The target was a helix-turn-helix domain-containing protein from Pseudomonadota, with the sequence: MNRNKTKTSINAPDWHRAQIQCALRMKGYSLAQLSREYGLSSGTLANALSKPWLKGELIIAMKIGIPPEKIWPSRYYDDEKPVKRILRKVY

The starting nanobody, numbered sequentially rather than by an antibody scheme, had the sequence: AVQLQASGGGFVQPGGSLRLSCAASGFDPTTTYDGWFRQAPGKEREFVSAINRGYGTTYYADSVKGRFTISRDNSKNTVYLQMNSLRAEDTATYYCARSDGYTVTGVFEVSDFAVWGQGTQVTVSS

Computed backbone of the complex, before any changes:
Amino acid sequence: MNRNKTKTSINAPDWHRAQIQCALRMKGYSLAQLSREYGLSSGTLANALSKPWLKGELIIAMKIGIPPEKIWPSRYYDDEKPVKRILRKVY
Amino acid sequence: AVQLQASGGGFVQPGGSLRLSCAASGFDPTTTYDGWFRQAPGKEREFVSAINRGYGTTYYADSVKGRFTISRDNSKNTVYLQMNSLRAEDTATYYCARSDGYTVTGVFEVSDFAVWGQGTQVTVSS
């Protein structure tokens, strides 16, 4: 497959969910624990691993200590162009 | 709801300094940026500076880069704008604001900010 991916973080693949969970665990957190800390049901924060959801992404990224665009490049760039993310969804 | 109160404006000679403060009341864990905007008479409100609350990354408009410094004190829930080497063109009403969005580039527009403080006047006159 000829994806136009460079060696920069902009074109890196998204982290796998296992990498994200491992990084959180190394910081002393679980997704369920963090969900409850932010007033969410214990399974809710895991949704950020499966689909774009800015609030969950920001919580996870902050606790890992890595900007969210380095964890999920595909969610923060459109064809290598940075995009704005807004917490309020518009349907 | 979060309320913002800007203060610290005043009259100053060119080359002088002022420090603006923006105190926030209330708690909002979704705030991603604290920002400063300014509006001169007859002009649109324009971006001045912003700081990312999580990572501490700072952003400045080109016209103020090197002269203004944004900072925050989490213990006081207050954001500051230190303005040095002030010029006549810095004369404006300065507004603080908060955003719950996120951008990789740091390009900020008025529409990106949902919560606004009342303005504080800065006048730079010889």

All structures and effects on binding described here were computed by a predictive model, not measured in the laboratory.

Consider Y102V, in the binder's CDR3. Relative to the starting design, its predicted affinity was lowered. The tyrosine had packed against target L54, L58, P68, E69 and Y76, hydrogen-bonded to E69 and paired its backbone with that of R85. The valine mutant could not be placed reliably on the target, suggesting that a short, branched side chain could not replace the ring and its hydroxyl.

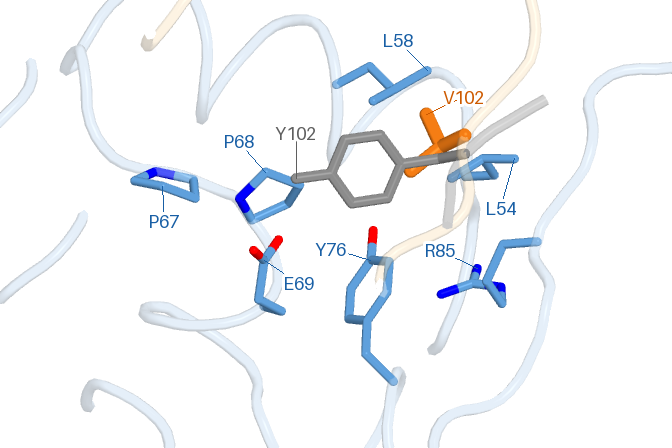
Binder mutation Y102V, with the old side chain in gray, the new in orange, and target residues including L58, E69 and Y76 in blue. Dashes in these pictures mark polar contacts in a single prediction; the description keeps to bonds found in a majority of the models.

It was Y55F/T103I that was evaluated next, and it was predicted to bind about as tightly as the working design, still the starting sequence. In CDR2, F55 gave up the tyrosine's hydrogen bond to the target I66 backbone but extended its packing to A61, M62 and G65. In CDR3, I103 lost the threonine's glancing contact with target V83 and K84, while binder D100 left target L87. Gains and losses may have cancelled, and the pair was not retained.

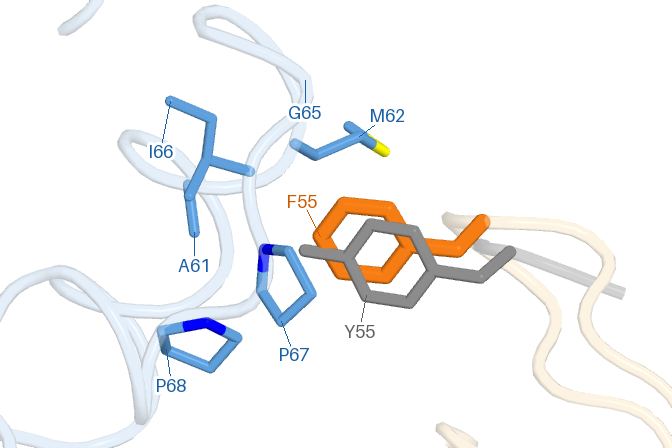
Y55F beside target A61, M62 and G65 to P68.

For the binder carrying T30W/V104R, the modelled association was disfavored relative to the working design. T30 in CDR1 had rested on target L87, and V104 in CDR3 on target E69, Y76, Y77 and P82. No dependable binding mode emerged for the mutant. Either the bulky indole or the long, charged arginine could have been responsible.

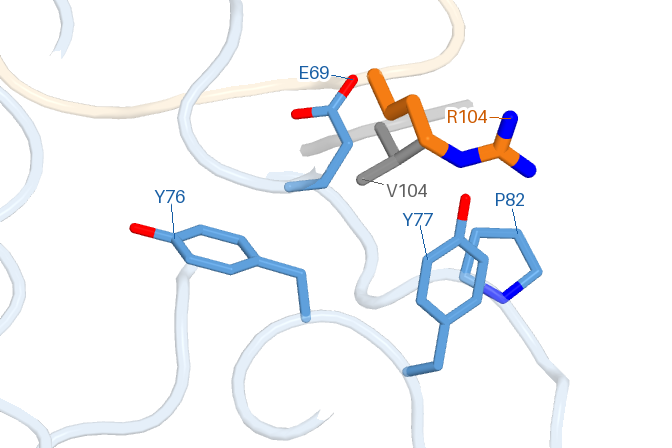
V104R among target E69, Y76, Y77 and P82.

The Y55H mutant was expected to bind worse than the working design. The tyrosine had lain against target I66, P67 and P68, whereas histidine left the binder's placement uncertain. A smaller, more polar ring was presumably a poor match for this largely nonpolar patch.

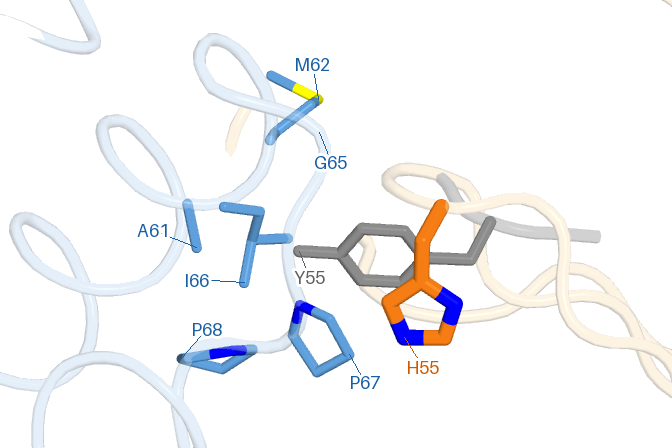
Y55H near target A61, M62, I66, P67 and P68.

With T103Y/V104K in CDR3, predicted affinity fell below that of the working design. Binder T103 had only grazed the target, but V104 had sat against target Y76 and Y77, and the mutant yielded no trustworthy complex. Replacing a compact hydrophobic group with a long cation was a plausible cause, although the added tyrosine could not be excluded.

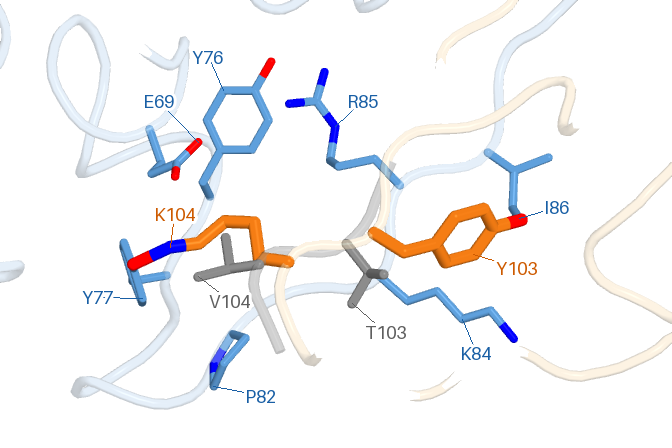
T103Y/V104K with target E69, Y76, Y77, P82 and K84 to I86.

When T30G was evaluated, the resulting binder was computed to be about as tight as the working design. Glycine lost the packing on target L87 and merely brushed L58. Elsewhere, binder P29 gained contact with target Y38, and binder Y55 a hydrogen bond to the target A61 backbone, perhaps in compensation. The threonine was kept.

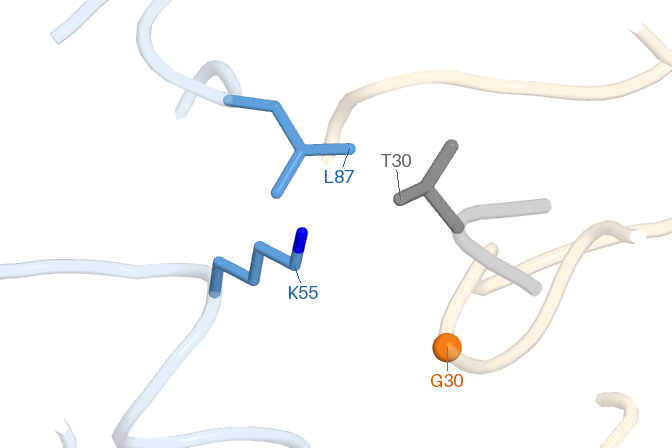
T30G with target K55 and L87.

For the binder carrying Y55F/D100N, the predicted association was strongly favored over the working design. F55 again traded its hydrogen bond for broader nonpolar packing, adding target A61 and M62. In CDR3, where D100 had simply leaned on target L87, N100 formed a backbone-to-backbone hydrogen bond with it. Removing the charge may have helped the two chains align, but D100N was not tested alone, so the gain belonged to the pair. This mutant became the working design.

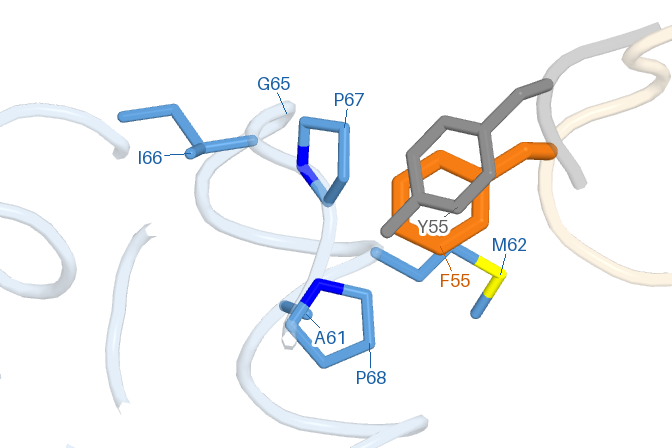
Y55F alongside target A61, M62, G65, I66, P67 and P68.

The E109A mutant was predicted to bind far worse than this new working design. E109, in CDR3, had made no consistent contact with the target, yet without it the complex could not be modelled with confidence. The contacts did not explain the loss, though the glutamate may have shaped the loop or attracted target K84.

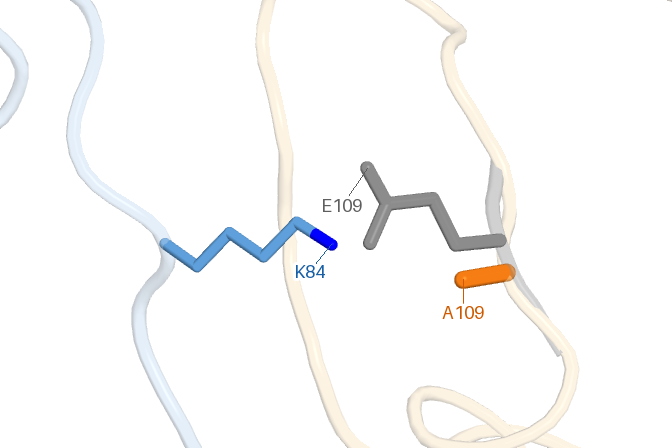
E109A with target K84.

Consider next F55K/V104K, which greatly lowered predicted affinity relative to the working design. Binder F55 had covered target A61, M62 and I66 to P68, and V104 had met the patch around target Y76 and Y77. With lysine at both positions, no reliable arrangement was found, plausibly because burying charged groups on these surfaces was costly.

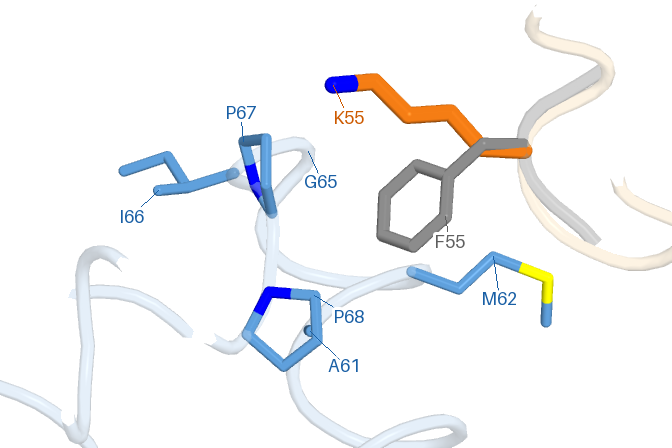
F55K, laid onto the earlier design's pose, with target A61, M62 and G65 to P68.

It was F55W/G101E that was examined next, and the result was a far looser binder than the working design in the model. W55 kept most of the phenylalanine's contacts but exchanged target M62 for G65. In CDR3, G101 had lightly touched target R85 and I86, whereas E101 packed on I86 and formed a salt bridge with K84. These added contacts did not account for the outcome. An oversized indole or the cost of desolvating the glutamate might have outweighed them.

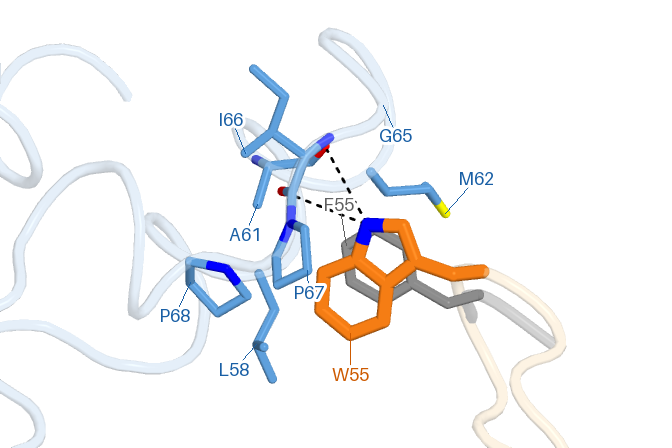
F55W with target L58, A61, M62 and G65 to P68.

For the binder carrying T30P/Y102R, the computed association was less favorable than for the working design. The nanobody adopted a different pose, in which P30 had no lasting target contact. R102 lost the tyrosine's packing partners and hydrogen bonds, lying instead on target I86 with its positive charge close to R88. Loss of the aromatic anchor was a likely cause, although proline may also have constrained CDR1.

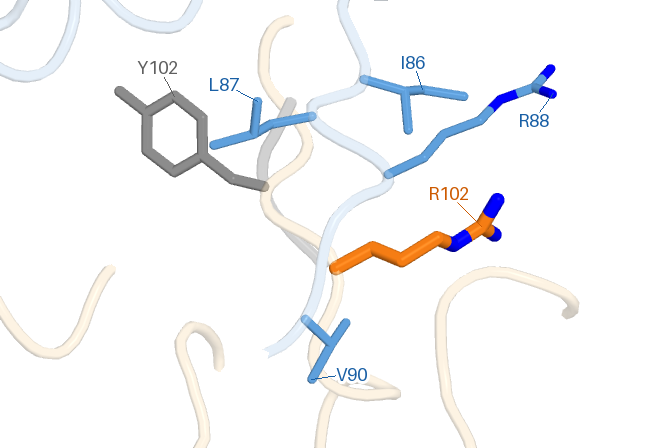
Y102R, with the old binder laid onto the new pose, near target I86, L87, R88 and V90.

The N100I mutant bound worse than the working design, according to the prediction. Isoleucine preserved the backbone hydrogen bond with target L87 and added packing on I86, but binder T32 lost its contact with L87. The backbone bond alone thus seemed insufficient, and the branched side chain may have disturbed the neighboring CDR1.

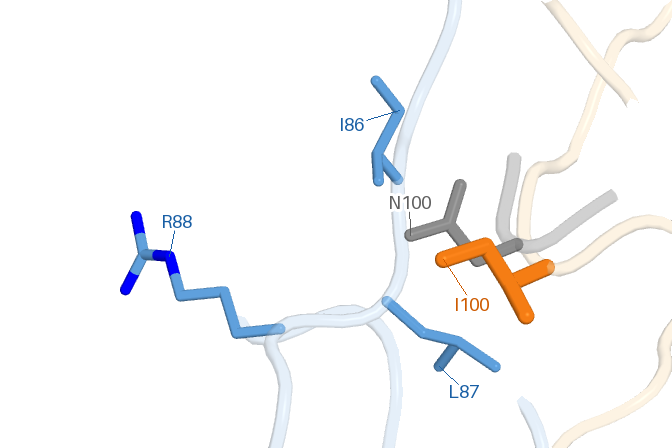
N100I beside target I86, L87 and R88.

With V104R alone, predicted affinity dropped far below that of the working design. The valine's packing on target E69, Y76, Y77 and P82 gave way to an unresolved binding mode. This mutant isolated position 104 and suggested that the site could not accommodate a long cation, despite the nearby acidic E69.

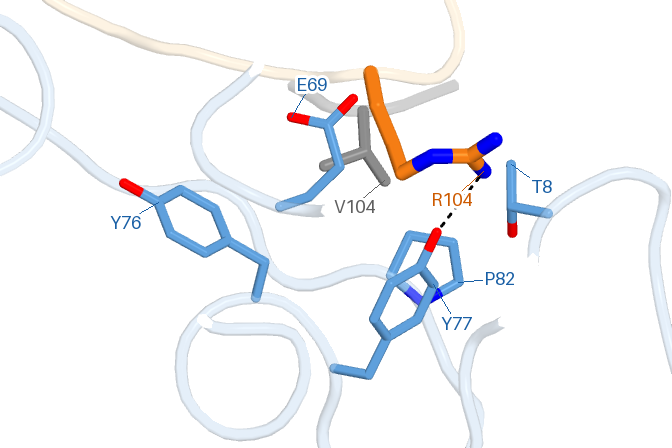
V104R with target T8, E69, Y76, Y77 and P82.

Evaluation of N100D/D112K gave a binder predicted to be far looser than the working design. N100 had paired with the target L87 backbone, and D112, also in CDR3, had formed a salt bridge with target K84. The mutant had no well-defined position on the target. Lysine would be expected to repel K84, but its effect could not be separated from the return to aspartate at position 100.

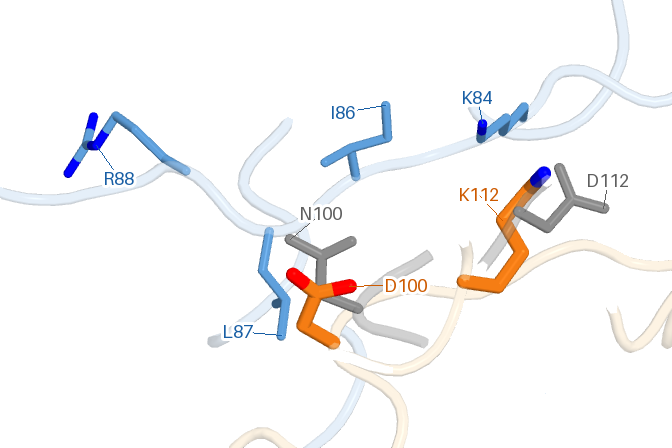
N100D/D112K with target K84, I86, L87 and R88.

For the binder carrying T32I, the modelled association was favored over the working design. This CDR1 threonine had packed only on target L87, while isoleucine reached both L87 and L58. Replacing a hydroxyl with a larger hydrocarbon group apparently allowed one side chain to bridge a loop leucine and a helix leucine. T32I was carried forward.

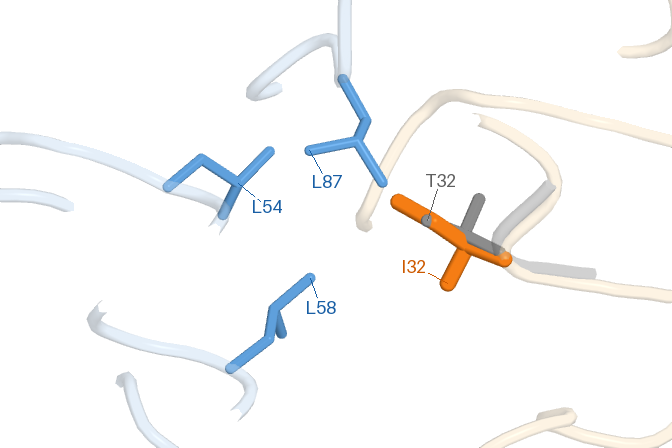
T32I with target L54, L58 and L87.

The Y102F/D112L mutant was expected to bind far worse than the updated working design. F102 retained much of the ring packing and the backbone bond to target R85, but lost the hydrogen bond and packing with E69. L112 only skimmed target K84, where aspartate had made a salt bridge. Two polar interactions thus disappeared together, and either could have contributed.

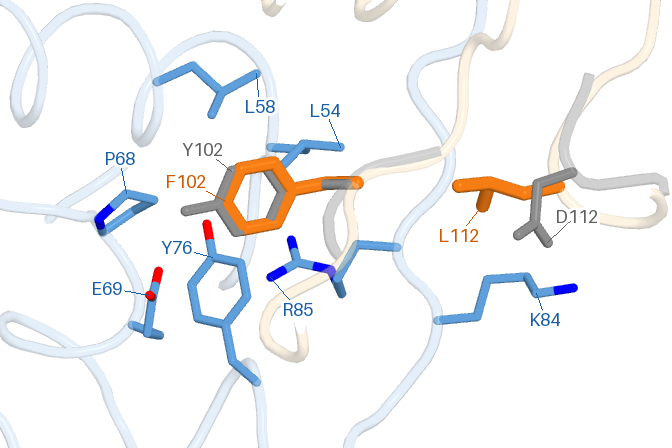
Y102F/D112L with target L54, L58, E69, Y76, K84 and R85.

Consider T30D/N100I, for which predicted affinity was lowered relative to the working design. Binder T30 had by now spread across target L87, R88 and K89, but D30 touched only L87, forming no salt bridge with the basic pair. I100 gained packing on target I86 and kept the backbone pairing with L87, but lost the asparagine's additional hydrogen bond to that backbone. The result agreed with that of N100I alone, leaving the aspartate's share unclear.

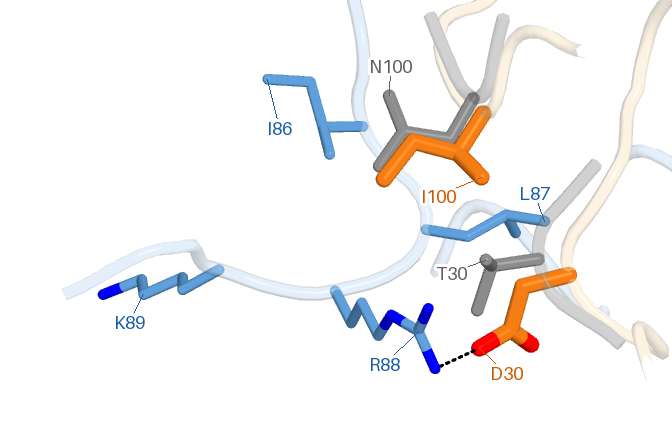
T30D/N100I beside target I86 to K89.

It was G101I/T103V that was assessed next, and the resulting binder was predicted to be tighter than the working design. In place of the glycine's faint contact with target R85 and I86, I101 packed on K84, presumably along the hydrocarbon part of the lysine. Position 103 made no persistent contact before or after. Both β-branched residues might also have favored an extended CDR3 backbone, so neither could be credited alone. Both entered the working design.

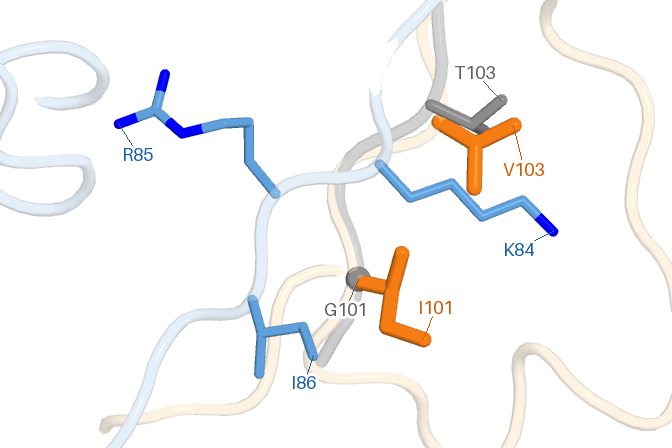
G101I/T103V with target K84, R85 and I86.

The Y102F mutant was computed to bind worse than that working design. Phenylalanine kept the packing on target L58, P68, E69 and Y76 and the backbone bond with R85, and even added L54. The hydrogen bond to E69 was lost, however, which implied that the tyrosine hydroxyl mattered in its own right.

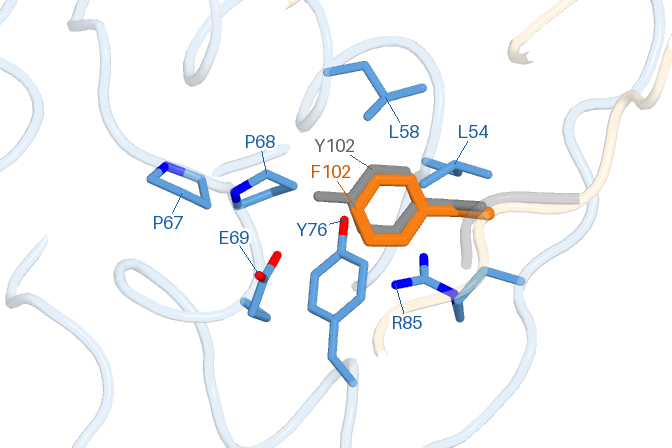
Y102F among target L54, L58, P68, E69, Y76 and R85.

The best design overall carried T32I/Y55F/D100N/G101I/T103V and was predicted to bind far better than the start, in a confidently modelled complex. Its sequence was: AVQLQASGGGFVQPGGSLRLSCAASGFDPTTIYDGWFRQAPGKEREFVSAINRGFGTTYYADSVKGRFTISRDNSKNTVYLQMNSLRAEDTATYYCARSNIYVVTGVFEVSDFAVWGQGTQVTVSS

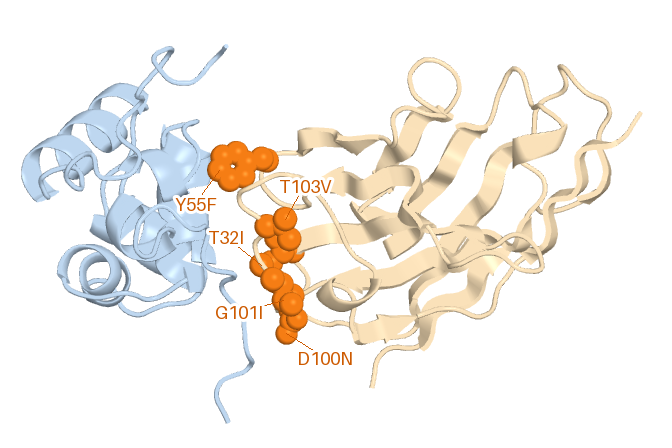
The final complex, with the target in pale blue, the binder in pale orange and the side chains that differ from the start as orange spheres.

Taken together, the predictions favored a binder that set nonpolar side chains against the target's helical surface and paired CDR3 with the target loop around R85 and L87. Binder position 102 did both and was best as tyrosine, with its ring against target L58, P68 and Y76 and its hydroxyl bonded to E69. Compact valine suited position 104, beside target Y76 and Y77, and isoleucine suited position 32, between target L58 and L87. Position 55 was best served by a six-membered aromatic ring on the target patch from A61 to P68, with phenylalanine favored in combination with N100.

Along the target loop, the predictions preferred asparagine at binder position 100, hydrogen-bonded to the L87 backbone, and the pair I101 and V103. They also favored acidic residues at binder positions 109 and 112, both of which formed salt bridges with target K84 in the final complex. Binder position 30 tolerated glycine in the starting design. The changes to avoid were long cations at position 104, histidine at 55, isoleucine at 100, and removal of the Y102 ring, its hydroxyl or the E109 carboxylate. Lysine or tryptophan at 55 and replacement of D112 were also disfavored, though only tested alongside other mutations. Added contacts did not in themselves ensure stronger predicted binding, particularly when an existing hydrogen bond or salt bridge was lost in exchange.